# Fitting a minibinder to an alkyl hydroperoxide reductase

The target was an alkyl hydroperoxide reductase from Desulfosarcina, a member of an enzyme family known for reducing peroxides.

Target sequence: MKIRSPWWLVALSFLAVSAVASAGKMPAIGDRLVDLRLPTPESAETREYLGLPPGEAFSATAIAGKILVIEIFSMYCPHCQREAPAVNRLYQAIQDSEPLRDRVKMIGIGVGNSTFEINHFRKHYSILFPLFPDEDFTVHKAIGEVRTPFFIVAALGPNDNGRILWTGSGSMGSLETFMARLNDLARDSAP

Its binding site was a patchwork of loops and helices. Tyr76, Phe116 and Phe137 offered aromatic surfaces, while Glu117, Glu135 and Arg147 supplied charges. The binder was a 64-residue miniprotein with an N-terminal loop and two helices.

Starting design: PFLSYPPDYSEYGIEKEFEFFKRRARELAKANPEVAEHLEKKKENYSQRFPKFEEFLKELKKEV

Nothing was measured in a lab: all structures and outcomes here were computed predictions.

## The two helices and the N-terminal loop

The first mutant was R24M+V35P. In the binder's first helix, Arg24 lay against the target's Tyr76 and Gln81, and in its second, Val35 touched the target's Phe116. Predicted binding was reduced, and the binder could not be placed reliably. Proline lacks the backbone hydrogen that helps hold a helix together, making it a plausible cause, though the two effects could not be separated.

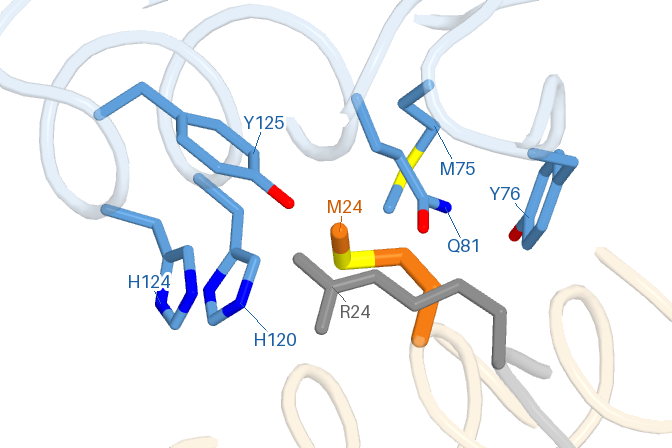
R24M, with the old side chain in gray, the new one in orange, and target residues including Met75, Tyr76 and Gln81 in blue. In every panel, a dashed line is a polar contact in that particular model; some don't hold up in repeat predictions, and the text doesn't count them.

V35L+R49L enlarged that same valine beside the target's Phe116 and removed binder Arg49, which sat near another positive charge, the target's Arg147. Predicted binding was essentially unchanged. Leu35 still met Phe116, while Leu49 found no lasting partner. The binder shifted, bringing its Phe2 to the target's Val111, Phe137 and Thr148 but drawing its Tyr46 off Phe137. Any relief from repulsion may have been offset by lost packing.

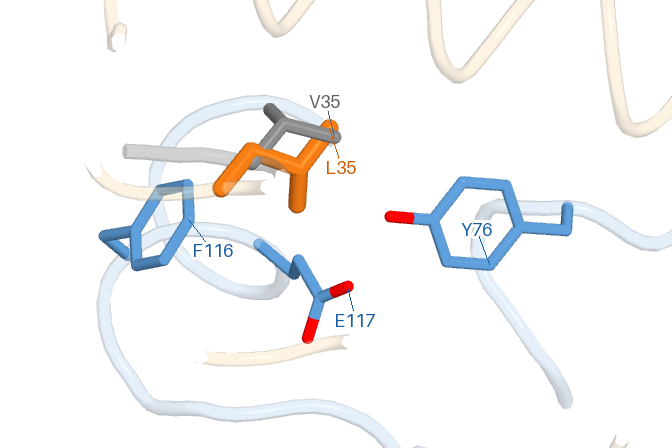
V35L beside the target's Tyr76, Phe116 and Glu117.

Next came F2Y+P7E+H38Y. Binder Phe2 rested on the target's Arg82, Pro7 had no consistent contact, and His38 leaned on the target's Phe116. This mutant was predicted to bind far more weakly. No dependable pose emerged, so the contacts could not show which mutation did the damage.

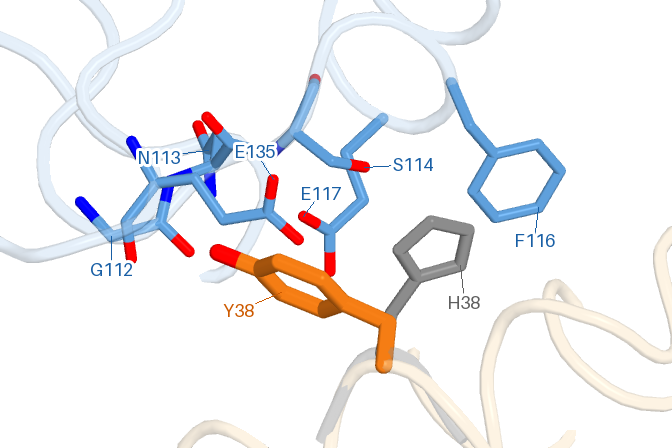
H38Y, with the mutant laid onto the earlier design's pose, near the target's Ser114, Phe116, Glu117 and Glu135.

F2Y alone added a hydroxyl to the ring that touched the target's Arg82. It left predicted binding about where it was. Tyr2 made no stable contact, and in a shifted pose binder Lys42 gained a salt bridge to the target's Glu135 while binder Glu17 lost one to Arg147. The triple mutant's steep drop therefore probably involved P7E, H38Y or the combination.

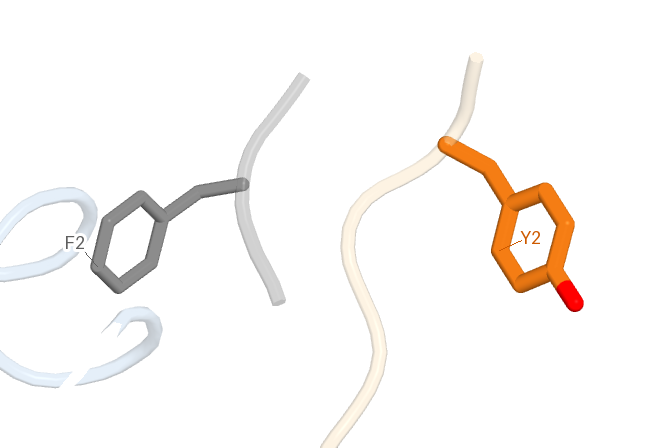
F2Y, with the old binder laid onto the new pose and no target residue close enough to draw.

## Around the target's Tyr76 and Phe116

F21Y made the same chemical change in the binder's first helix, where Phe21 pressed against the target's Tyr76. Here predicted binding was reduced, with no trustworthy pose. A hydroxyl is costly to bury without a hydrogen-bond partner, so this position may prefer a purely nonpolar ring.

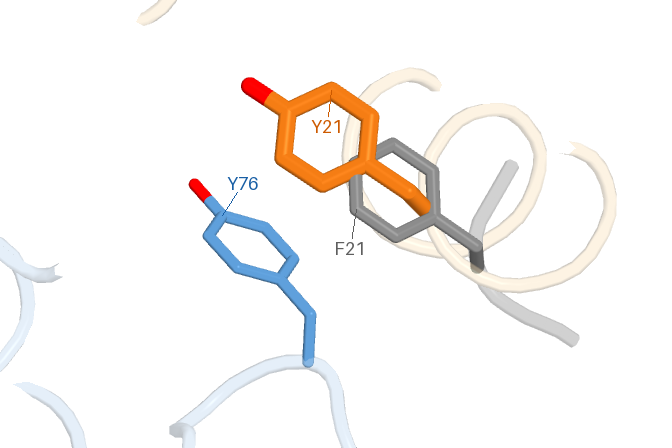
F21Y next to the target's Tyr76.

F21I+R24H altered two binder residues that touched the target's Tyr76, with Arg24 also reaching Gln81. The pair was predicted to bind more weakly, and the binder's placement became uncertain. Isoleucine lacks phenylalanine's flat face and histidine lacks arginine's reach, so either might have left Tyr76 less well covered.

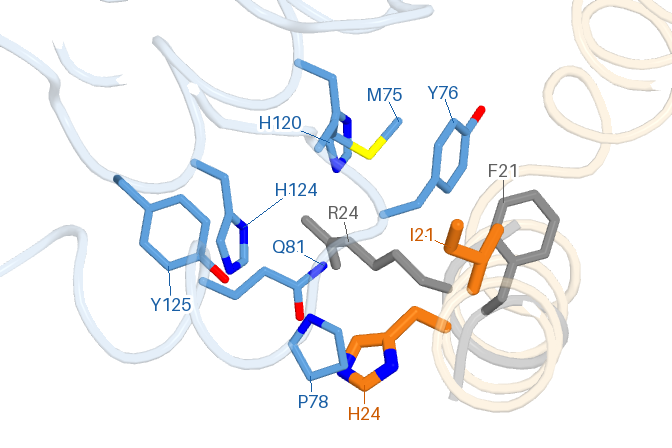
R24H and F21I among target residues including Met75, Tyr76, Pro78 and Gln81.

V35L on its own lengthened the binder side chain facing the target's Phe116. There was no appreciable change in predicted binding. Leu35 kept that contact, while elsewhere binder Tyr46 gained a hydrogen bond to the target's Glu117 and binder Leu28 slipped off Tyr76. Extra bulk at position 35 apparently offered little.

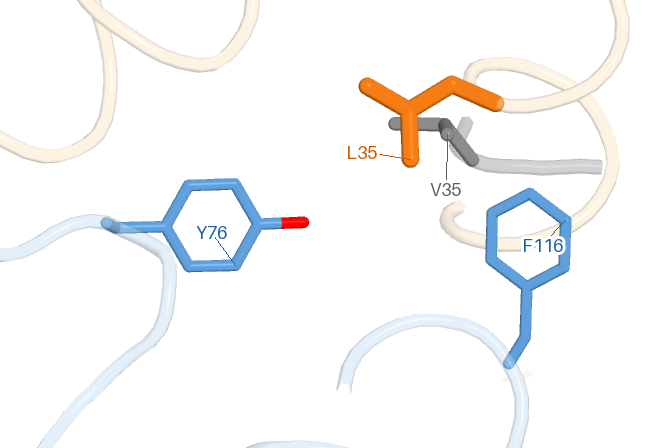
V35L with the target's Tyr76 and Phe116.

R24H+Y46R involved both helices: binder Arg24 lay on the target's Tyr76 and Gln81, and binder Tyr46 on its Phe137. Predicted binding fell, and no convincing pose was found. Both mutants containing His24 had now fared poorly, but neither isolated it. Trading an aromatic ring for a charge beside Phe137 could also have hurt.

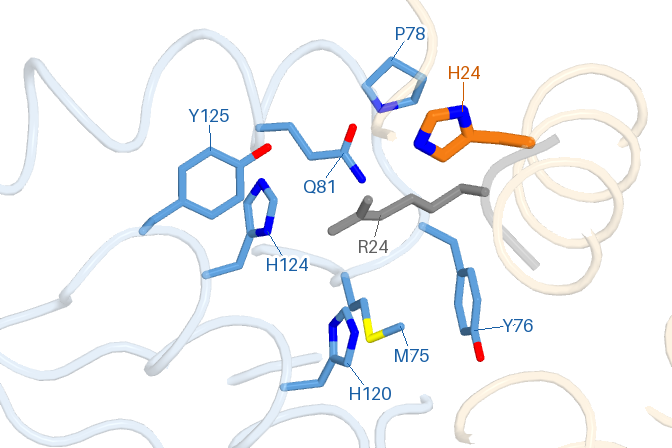
R24H near the target's Met75, Tyr76, Gln81 and His120.

## The rim by the target's Arg147

In Y9H+N32F, both mutations fell in binder loops. Tyr9 nestled against the target's Arg147 and Thr148 and hydrogen-bonded to their backbone, while Asn32 touched the target's Phe116. Predicted binding held roughly steady. His9 stayed against Arg147 without the hydrogen bonds, and Phe32 met the target's His120. Either those bonds mattered little or the new ring made up for them.

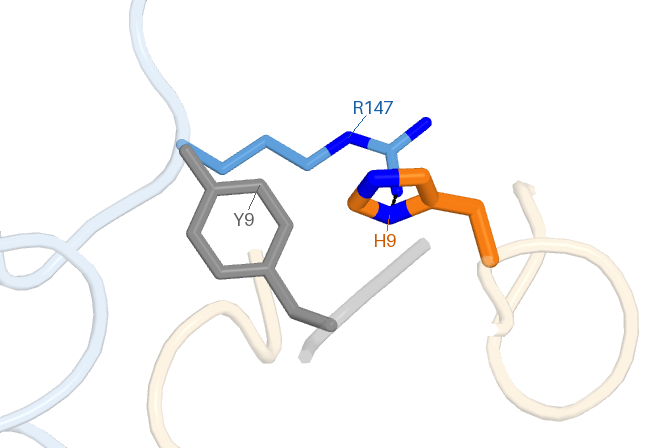
Y9H beside the target's Arg147, with the old binder laid onto the new pose.

P7H+E17Q replaced binder Pro7, which had no regular partner, and Glu17, which formed a salt bridge with the target's Arg147. The result was weaker predicted binding and an unresolved pose. Losing the charge pair or loosening the loop might explain it. The starting design remained the best design so far.

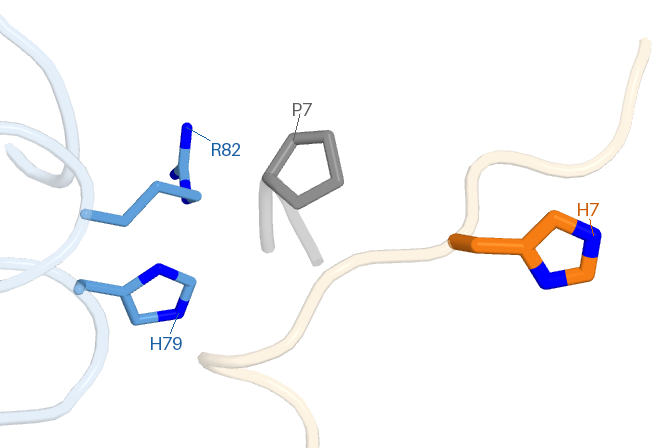
P7H, with the mutant laid onto the earlier design's pose, near the target's His79 and Arg82.

## The helical face, from the target's Glu117 to Met75

K42V changed a single residue in the binder's second helix, where Lys42 formed a salt bridge with the target's Glu117. The mutant was predicted to bind far more tightly and became the best design so far.

Val42 settled against the target's Phe137, and the binder moved. Its His38 now hydrogen-bonded to the backbone of the target's Gly112 and touched Glu135, and its Leu28 reached Glu117, although its Glu17 lost the bridge to Arg147. Exposed salt bridges often contribute little because water competes for both charges. A compact nonpolar side chain probably suited the Phe137 surface better and let the helix sit more snugly.

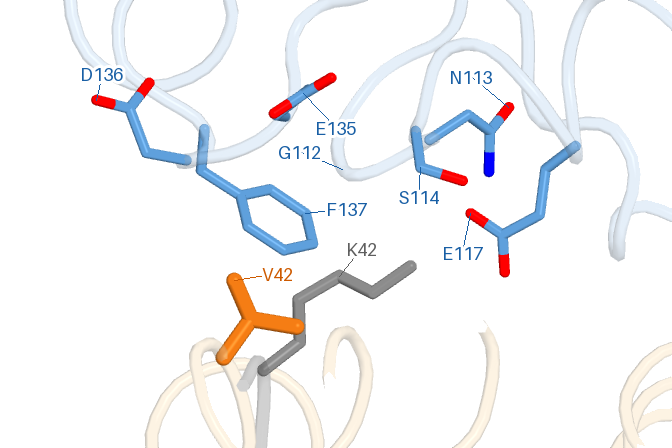
K42V among target residues including Gly112, Glu117, Glu135 and Phe137.

R24M+A31E was built on top of K42V. Binder Arg24 now lay on the target's Met75 and Tyr76, while Ala31 only grazed its Phe116. Predicted binding improved, and both mutations were carried forward.

Met24 kept the same two partners, and Glu31 had no persistent contact. Elsewhere, binder Phe20 reached the target's Tyr76, binder Glu34 met Phe116, and binder Tyr46 hydrogen-bonded to the Gly112 backbone. Methionine may have supplied arginine's long, flexible shape without putting a charge on a nonpolar patch, though A31E could share the credit. R24M's earlier setback may thus have reflected the accompanying proline or the different pose.

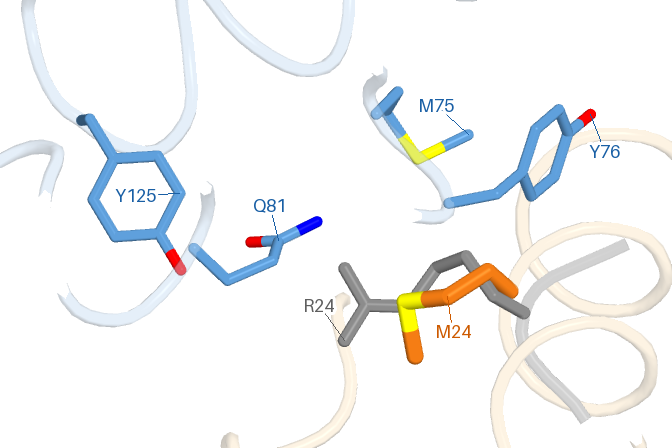
R24M with the target's Met75, Tyr76, Gln81 and Tyr125.

## The N-terminal loop and the helix edges

Y9D+Y12E+V35S followed. At this stage binder Tyr9 rested on the target's Pro78 and His79, binder Tyr12 had no settled contact, and binder Val35 merely brushed Tyr76, Phe116 and Glu117. Tighter binding was predicted, making this the best design so far.

Asp9 lightly touched the target's Arg147, Glu12 stayed free, and Ser35 sat against the target's Phe116. Binder Phe2 gained contacts with the target's Ser74, Tyr76 and Cys77, while binder His38 let go of Gly112 and Glu135. Added negative charge may have suited the area around Arg147, or removing bulky rings may have let the loop resettle. None of the three mutations was tested alone.

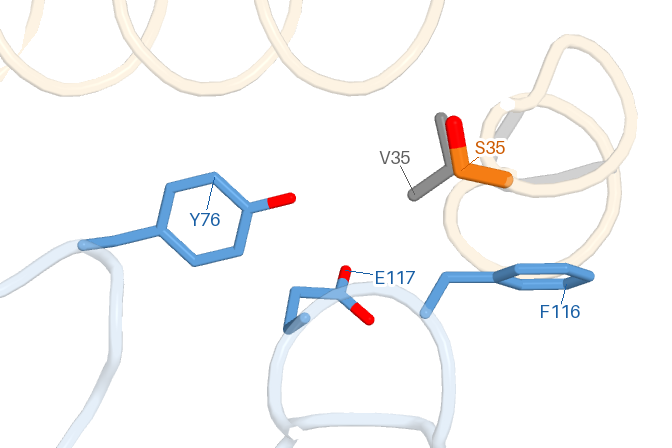
V35S near the target's Tyr76, Phe116 and Glu117.

S4Y+V42N+Y46F spanned the binder's loop and second helix. Ser4 touched the target's Cys77 and made a backbone hydrogen bond to Arg147. Val42 and Tyr46 both met the target's Phe137, with Tyr46 also bonding to the Gly112 backbone. Predicted binding was reduced, and the mutations were not kept.

Tyr4 lay across the target's Tyr76, Cys77 and Pro78, but binder Phe2 lost Ser74 and Cys77, and binder Leu3 lost a hydrogen bond to Thr148. Asn42 retained Phe137 and bonded to the target's Glu135 backbone, whereas Phe46 only skimmed Gly112 and Phe137. A crowded loop, a more polar position 42 and the missing hydroxyl at 46 were all plausible contributors.

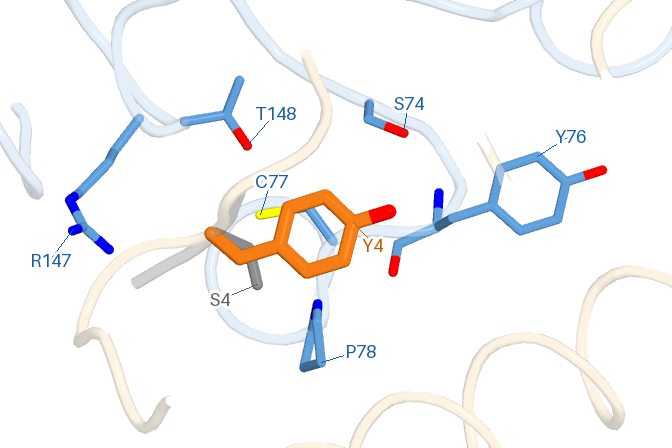
S4Y among target residues including Tyr76, Cys77, Pro78 and Arg147.

E31K reversed the charge of binder Glu31, which by then made glancing contact with the target's His120. Predicted binding was effectively unchanged, so Glu31 stayed. Lys31 found no regular partner, suggesting that the sign of the charge mattered little at this edge.

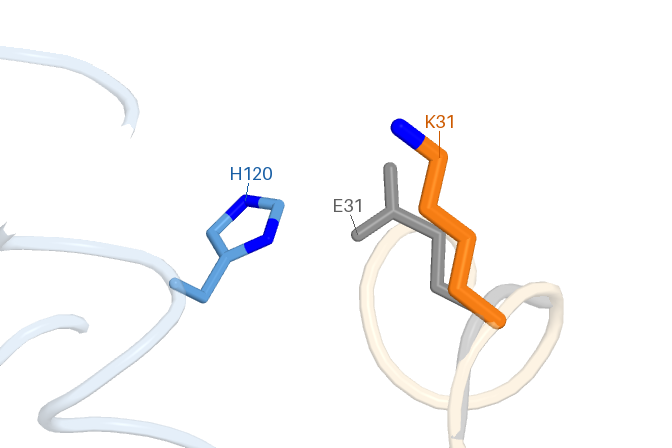
E31K beside the target's His120.

## What this target wants from a binder

The best design overall carried Y9D+Y12E+R24M+A31E+V35S+K42V. It had a confidently modelled interface and was predicted to bind far more tightly than the start.

Final design: PFLSYPPDDSEEGIEKEFEFFKRMARELAKENPESAEHLEKVKENYSQRFPKFEEFLKELKKEV

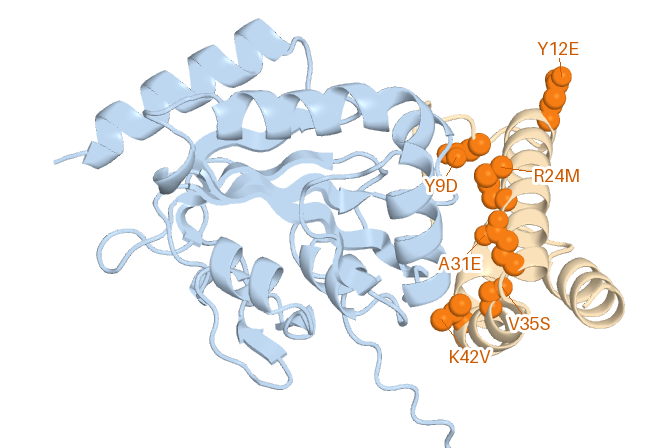
The whole final complex, with the target in pale blue, the binder in pale orange and side chains that differ from the start as orange spheres.

The predictions favored nonpolar cover for the target's aromatic residues. The clearest case was a compact valine at binder position 42 against the target's Phe137, joined by binder Tyr46, which offered both a ring and a hydrogen bond to Gly112. Binder Phe20, Phe21, Met24 and Leu39 surrounded the target's Tyr76, and binder Leu28 spanned its Met75 and Phe116. Position 35, beside Phe116, accommodated serine and gained nothing from leucine.

In the binder's loop, the favored arrangement put Phe2 against the target's Tyr76 and Cys77, kept position 4 small, and paired the backbones of Leu3 and Tyr5 with the target's Thr148. Acidic residues fitted at binder positions 9 and 12, and position 31 accepted either charge.

The predictions argued most directly against lysine at binder position 42 and tyrosine at 21. Proline at 35, histidine at 24, a bulky ring at 4 and replacements for Pro7 or Tyr46 also deserved caution, although each lowered predicted binding only as part of a combination and was never tested alone.